The target was an acyl-CoA thioesterase from Actinomycetes.

Target sequence: MLHHARFATLLDRGIDAYWRSKGYAVSASADVGDGLNVVRALTLTYHHPVTEVGEIFLWLWVRHLGTTSVQYGFRFVDGDGTTVFAEGTRTNVRIDPATMRPAPWSDAARADARELLGAEGSEAPELIRR

Starting antibody Fv, numbered sequentially along each chain: VH: QVQLVESGGGLVKPGGSLRLSCAASGFTITNDEMSWVRQAPGKGLEWVGRIENKFDIYTTDYAAPVKGRFTFSRDDSKNTLYLQMSSLKTEDTALYYCTTEQQLYSKGSQAFVYWGQGTLVTVSS VL: DIQMTQSPSSLSASVGDRVTITCRASQSISKYLNWYQQKPGKAPKFLIYANKPADGGVPSRFRGSGSGTDFTLTISSLQPEDFATYYCQQDYSTLLTFGQGTKVEIK

In silico complex, binder last:
Amino acid sequence: MLHHARFATLLDRGIDAYWRSKGYAVSASADVGDGLNVVRALTLTYHHPVTEVGEIFLWLWVRHLGTTSVQYGFRFVDGDGTTVFAEGTRTNVRIDPATMRPAPWSDAARADARELLGAEGSEAPELIRR
Amino acid sequence: QVQLVESGGGLVKPGGSLRLSCAASGFTITNDEMSWVRQAPGKGLEWVGRIENKFDIYTTDYAAPVKGRFTFSRDDSKNTLYLQMSSLKTEDTALYYCTTEQQLYSKGSQAFVYWGQGTLVTVSS
Amino acid sequence: DIQMTQSPSSLSASVGDRVTITCRASQSISKYLNWYQQKPGKAPKFLIYANKPADGGVPSRFRGSGSGTDFTLTISSLQPEDFATYYCQQDYSTLLTFGQGTKVEIK
């Protein structure tokens, strides 16, 4: 059975994959596009257990985009989307690494996050584990 | 029925202070980003600034002409937005609107959907 | 700041005319442009976002188009209730800016 903490790790991979697909690095380096991001909040609801066999898909969207923050919605599903293993929300805050205080998203990063803005379940899920 | 009602406008001398309020009814502002927009007599619209909702920890942004002189706050329990103005200049003479800045899911746009009627601030000697 | 320049500043037109208003941004704003209609003595009314109508109440004669730096609002057949001032506004940046407005007057 999949350990419940693995969903948080799979979510990290899904979020990182999105931002890499837009050309961002995911390091804390000051040379990285929109810089450092921290997790402020995470909620997870477990509905169905996952065995070690079977594919897991991630539905990822943006529920709300603030000046310094983004709230993701997510759902982990099977291949046809009928079984929901887990779902929830995650809030990230952009941090200025020089001051360690919240800082505004760049206009470009804000636009890339807006591509995910929508009602839950509106985008096709992405394979996150085989 | 959604309403935004501004109050607190009036005549004030240059260098003076004034506090505006915006009372919301027909909805709760708790999850909304809120903005002030002003319009000088016979002129166009000018964004004054924004106060974020709780997810962004009520972060404020101000347009350059008012930064350092204007302060936004909100009291979600009273469904009310506040604008504290200080060091007022004649250039601040305008009708001040409060408005909701709403995220529109289908294209990720953010727009001023609900508007109040405005409250007039006149800065004159 | 992203400067928004509207053209023309004013125009006179007759009922039934096709009216075109342009809005130019000082840098690319992708599709993140909104349009507002304001009648005298009234608050602005949200009209168009990202070239889409604000809601089902917006008459089909209003159409937004453009992306990047150049945008237009077109009224295909002007009606008596359309005599107003129109403003464009970019929401690409968190520092929001409006165009100076275009007043549409009856000829």

All structures and effects on binding described here were computed, and none was measured in an experiment.

## Variant 1: heavy E101D/S106P

Heavy E101 and S106, both in CDR-H3, made no lasting contact with the target. With E101D/S106P, predicted binding was essentially unchanged, and the starting design remained the baseline. D101 stayed out of contact and P106 only grazed target L117. Elsewhere, a hydrogen bond gained by heavy Y105 may have offset one lost by heavy D61.

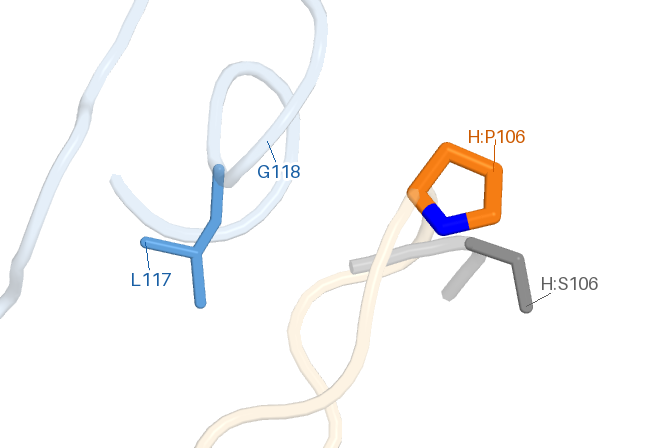
Heavy S106P near target L117 and G118, with the old side chain gray, the new one orange and target residues blue. Dashes in these pictures mark polar contacts in a single prediction; a bond that most other predictions lack is treated as absent in the text.

## Variant 2: heavy I57D, light S30R

Heavy I57 in CDR-H2 rested against target R40, while light S30 in CDR-L1 had no partner. The modelled interaction got stronger, and this variant became the baseline. D57 formed a salt bridge with target R40, while R30 lay against target A111 and paired with target D112. Light Y32 also gained contact with target A111. Complementing exposed charges probably helped, though neither mutation was tested alone.

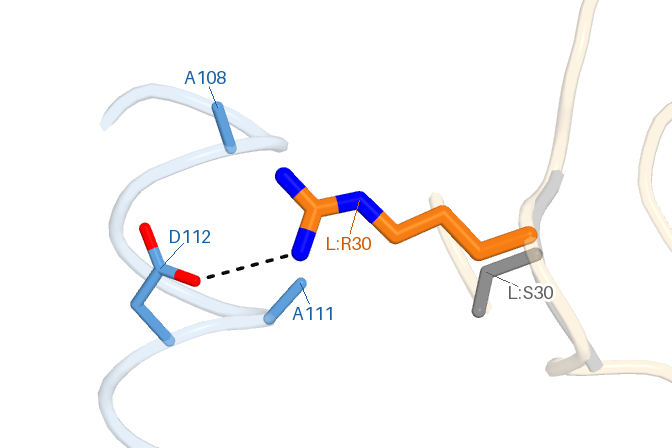
Light S30R beside target A108, A111 and D112.

## Variant 3: heavy Q110K, light Y92E

Heavy Q110 in CDR-H3 hydrogen-bonded to target R110. Light Y92 in CDR-L3 covered target D107 and A111, and its backbone also bonded to that arginine. The variant underperformed badly in silico and was discarded. The complex could not be modelled reliably, but repulsion was plausible, since lysine would approach target R110 and glutamate would approach target D107.

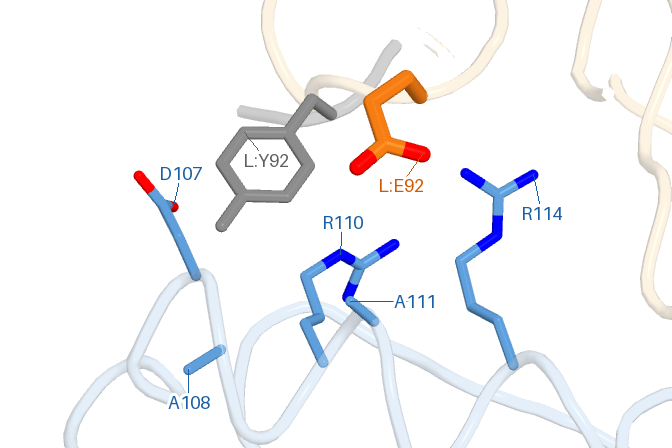
Light Y92E with target D107, A108, R110, A111 and R114.

## Variant 4: light Y32E/Y92F

Light Y32 in CDR-L1 lay against target A111 and R114 and hydrogen-bonded to the A111 backbone; light Y92 covered the same helix. Predicted binding was weaker, so the baseline stood. E32 gained a salt bridge with target R114 but lost A111. F92 kept its ring on the helix without the backbone bond to target R110. A new charge pair apparently could not make up for what the tyrosines had provided.

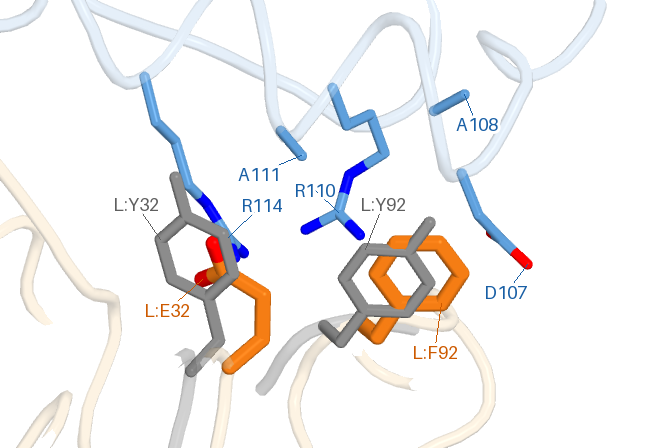
Light Y32E/Y92F with target D107, A108, R110, A111 and R114.

## Variant 5: heavy E52T, light D91E

Heavy E52 in CDR-H2 touched target G66 and T67 and hydrogen-bonded to the latter. Light D91 in CDR-L3 formed a salt bridge with target R114 and backbone bonds to R110 and R114. The modelled interface deteriorated, and neither mutation was kept. T52 hardly reached target T67, while E91 kept the salt bridge but lost the bond to target R110. Side-chain length may have mattered at either site.

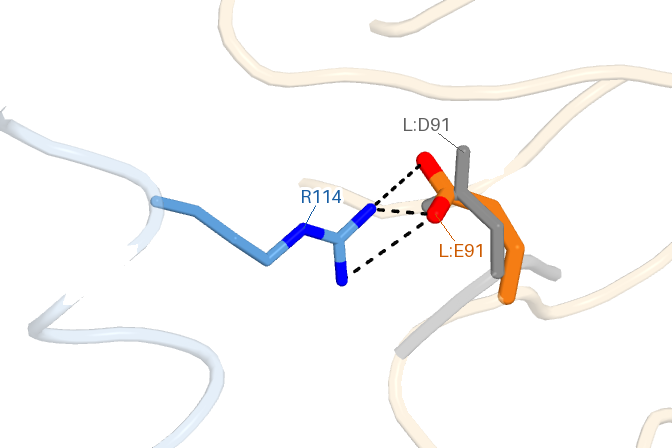
Light D91E beside target R114.

## Variant 6: heavy N53T/Q103D

Heavy N53 in CDR-H2 hydrogen-bonded to target H64. Heavy Q103 in CDR-H3 touched target H64, L65 and L117 and bonded to the L65 backbone. Predicted binding stayed about the same, as did the choice of baseline. Both new residues lost their hold on the target, although heavy D56 picked up a bond to target H64. The contacts did not readily explain why so much loss cost so little.

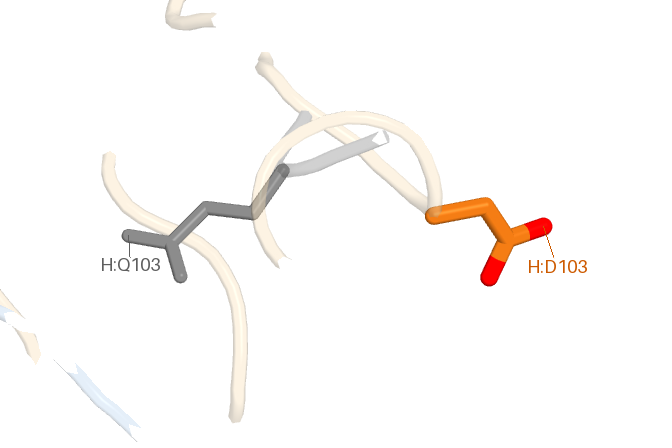
Heavy Q103D, with the old binder overlaid on the new pose and no target residue close enough to draw.

## Variant 7: heavy D56Y/D57W

Heavy D56 in CDR-H2 hydrogen-bonded to the backbones and side chains of target T68 and S69, and heavy D57 paired with target R40. Predicted binding was sharply reduced, and the baseline kept both aspartates. Y56 contacted target H64 and S69, while W57 leaned on target R40 and V93. Aromatic bulk was probably a poor exchange for a hydrogen-bond network and a salt bridge.

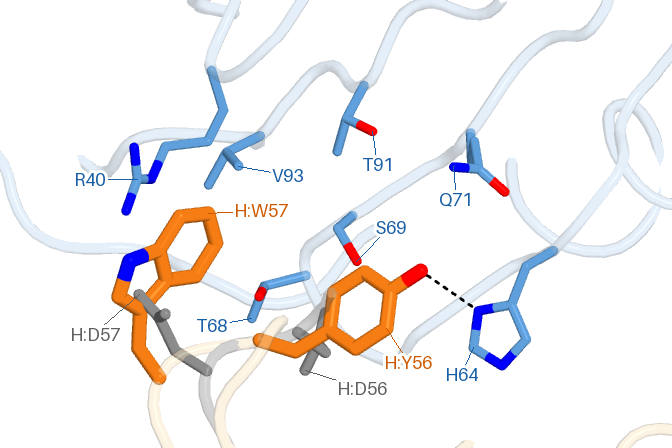
Heavy D56Y/D57W among target R40, H64, T68, S69, Q71, T91 and V93.

## Variant 8: heavy F55L/Y105D

Heavy F55 in CDR-H2 bonded to target R40 through its own backbone, and heavy Y105 in CDR-H3 rested on target G118. The modelled interaction got weaker, leaving the baseline in place. L55 touched target H64 but lacked the bond to R40. D105 lost contact, and nearby heavy Q103 lost its bond to target L65. Removing the tyrosine may have loosened CDR-H3, though this pair could not establish that.

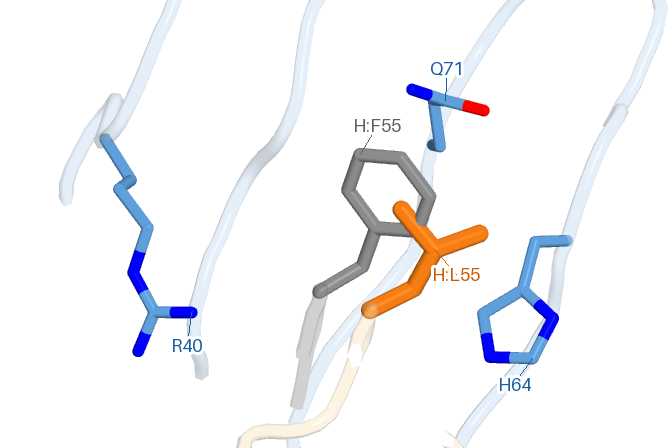
Heavy F55L near target R40, H64 and Q71.

## Variant 9: light Y92L/S93N

Light Y92 covered target D107 and A111, while its CDR-L3 neighbour S93 only brushed target D107 and R110. This variant underperformed in silico and was dropped. L92 no longer covered the helix, and its backbone bonded to target R114 instead of R110. N93 remained peripheral. The lost ring contact was the likelier cause, although variant 4 suggested that a ring alone might not suffice.

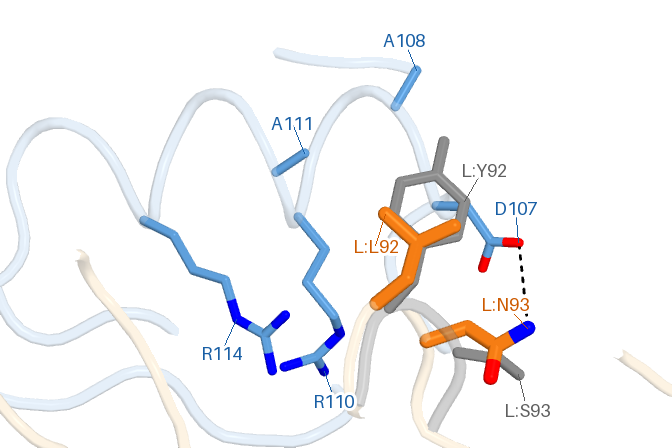
Light Y92L/S93N with target D107, A108, R110, A111 and R114.

## Variant 10: heavy F55L, light L33V

Heavy F55, with its backbone bond to target R40, was again replaced by leucine, this time alongside a mutation at light L33, a CDR-L1 residue away from the target. The modelled interface improved, and both mutations entered the baseline. L55 kept the bond and nestled against target H64 and Q71. V33 made no contact, but could have acted indirectly. The contrast with variant 8 pointed to Y105D as the likelier problem there.

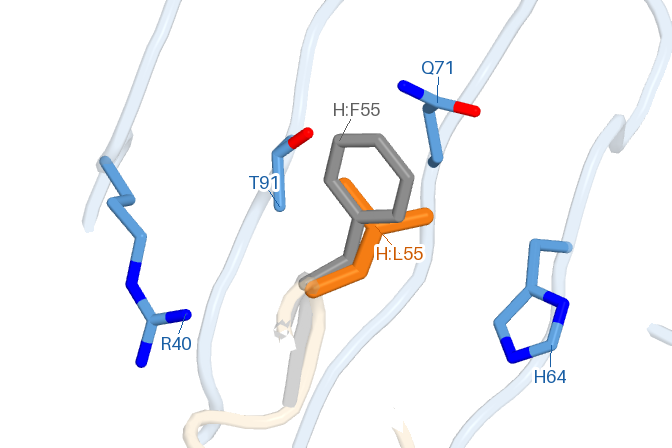
Heavy F55L with target R40, H64, Q71 and T91.

## Variant 11: heavy L55Q, light Y92E

Heavy L55 sat against target H64 and Q71, and light Y92 against target D107 and A111. Predicted binding was far weaker, so the baseline was retained. No dependable binding mode emerged. Y92E had now appeared in both variants with this result, which cast suspicion on an acid beside target D107 and left the effect of L55Q unresolved.

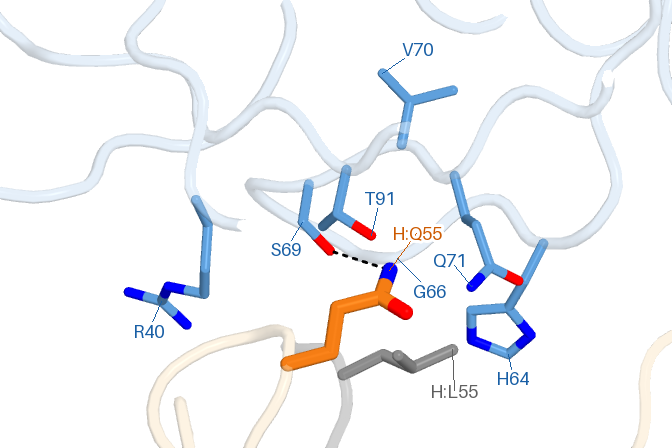
Heavy L55Q with target R40, H64, G66, S69, V70, Q71 and T91.

## Variant 12: heavy N53V/F112V

Heavy N53 hydrogen-bonded to target H64, whereas heavy F112 in CDR-H3 did not touch the target. The variant outperformed the baseline in silico and replaced it. V53 lay against target H64, heavy L55 reached target T91, and heavy D56 and T59 closed on target T67. Snugger packing may have outweighed the lost hydrogen bonds, including those to H64. V112 made no contact, but an indirect contribution could not be excluded.

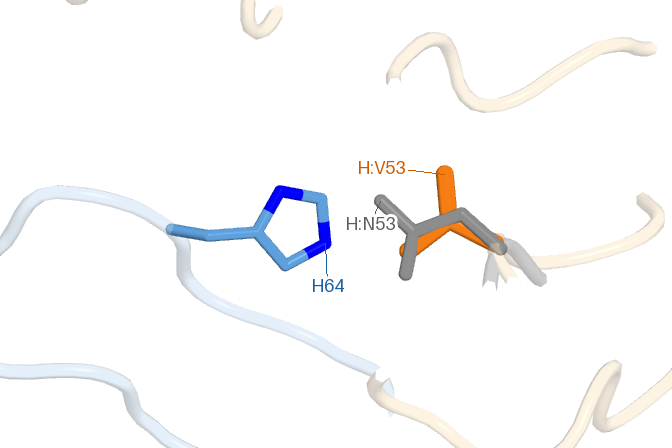
Heavy N53V beside target H64.

## Variant 13: heavy N31D/L104V

Neither heavy N31 in CDR-H1 nor heavy L104 in CDR-H3 engaged the target consistently. Predicted binding showed no real change, and the mutations were not adopted. D31 skimmed target H64 and V104 skimmed target L117, probably too lightly to matter.

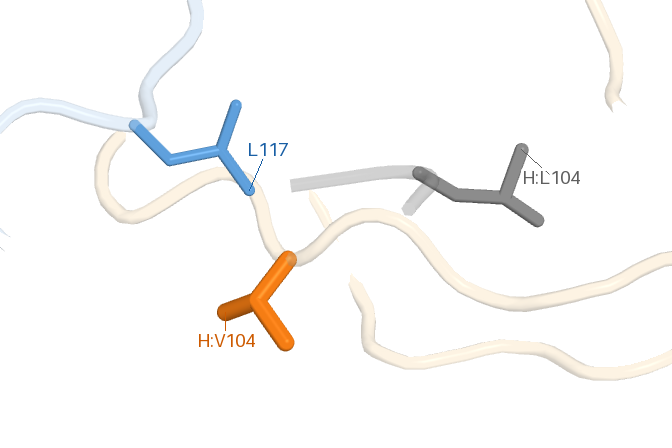
Heavy L104V near target L117, with the old binder overlaid on the new pose.

## Variant 14: heavy D57G, light Y32I

Heavy D57 held the salt bridge to target R40, and light Y32 contacted target A111 and R114. The modelled interface deteriorated severely, and the baseline stood. The antibody could not be placed on the target with any certainty. Glycine removed the charge and isoleucine removed the ring and hydroxyl, so separate parts of the interface may have been undermined at once.

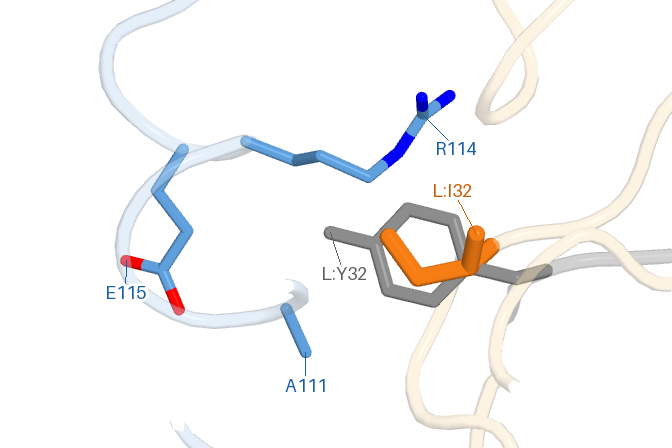
Light Y32I with target A111, R114 and E115.

## Variant 15: heavy N31D/S109D

Heavy N31 and heavy S109, the latter in CDR-H3, both lacked stable target contacts. The modelled interaction was about as strong as before, so the baseline was kept. D31 again grazed target H64, and D109 grazed target G118. Neither acid found a salt-bridge partner, which probably explained the small effect.

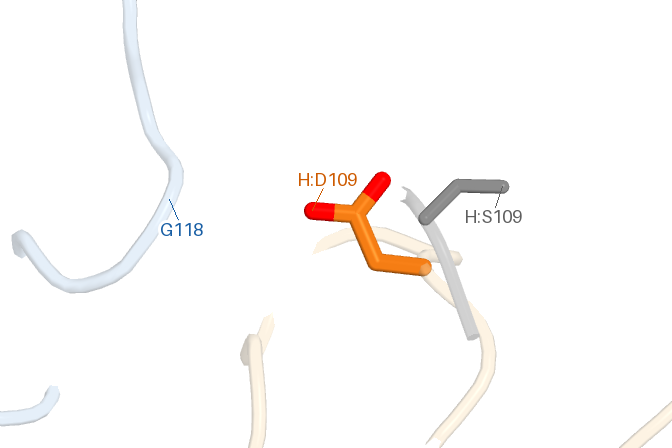
Heavy S109D near target G118.

## The resulting design

The best design was variant 12, carrying heavy N53V/F55L/I57D/F112V and light S30R/L33V. Its predicted binding was much stronger than that of the starting antibody, and its interface was modelled with confidence.

Final sequence: VH: QVQLVESGGGLVKPGGSLRLSCAASGFTITNDEMSWVRQAPGKGLEWVGRIEVKLDDYTTDYAAPVKGRFTFSRDDSKNTLYLQMSSLKTEDTALYYCTTEQQLYSKGSQAVVYWGQGTLVTVSS VL: DIQMTQSPSSLSASVGDRVTITCRASQSIRKYVNWYQQKPGKAPKFLIYANKPADGGVPSRFRGSGSGTDFTLTISSLQPEDFATYYCQQDYSTLLTFGQGTKVEIK

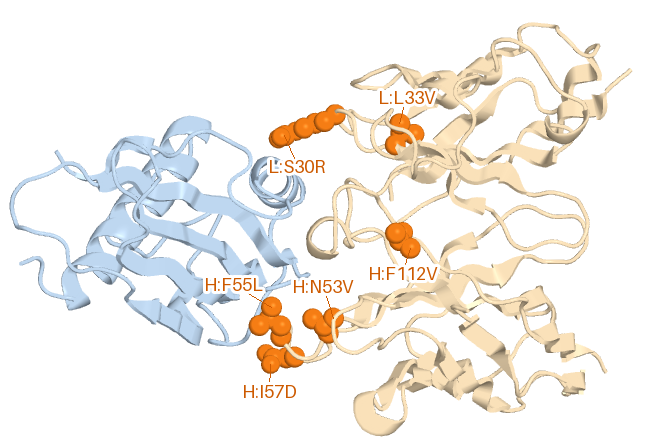
The final complex, with the target pale blue, the binder pale orange and side chains that differ from the start as orange spheres.

## What the target wanted

Around target R40, H64 and the G66–S69 segment, the predictions favored acids combined with compact hydrophobic residues in CDR-H2. Heavy E52 and D56 supplied hydrogen bonds, D57 paired with R40, and V53 and L55 lay against H64. Heavy Y105 covered target L117 and G118, while the neighbouring contacts of heavy Q103 appeared more dispensable.

Along the target helix from D107 to R114, the predictions favored tyrosines at light 32 and 92, arginine at light 30 facing D112, and aspartate at light 91 facing R114.

They disfavored variants that put glutamate at light 92, otherwise replaced these tyrosines, shortened heavy E52, or exchanged the CDR-H2 aspartates for aromatics or glycine. Added charge at the rim made little predicted difference without a partner. Because mutations came in pairs, each single-position preference remained an inference.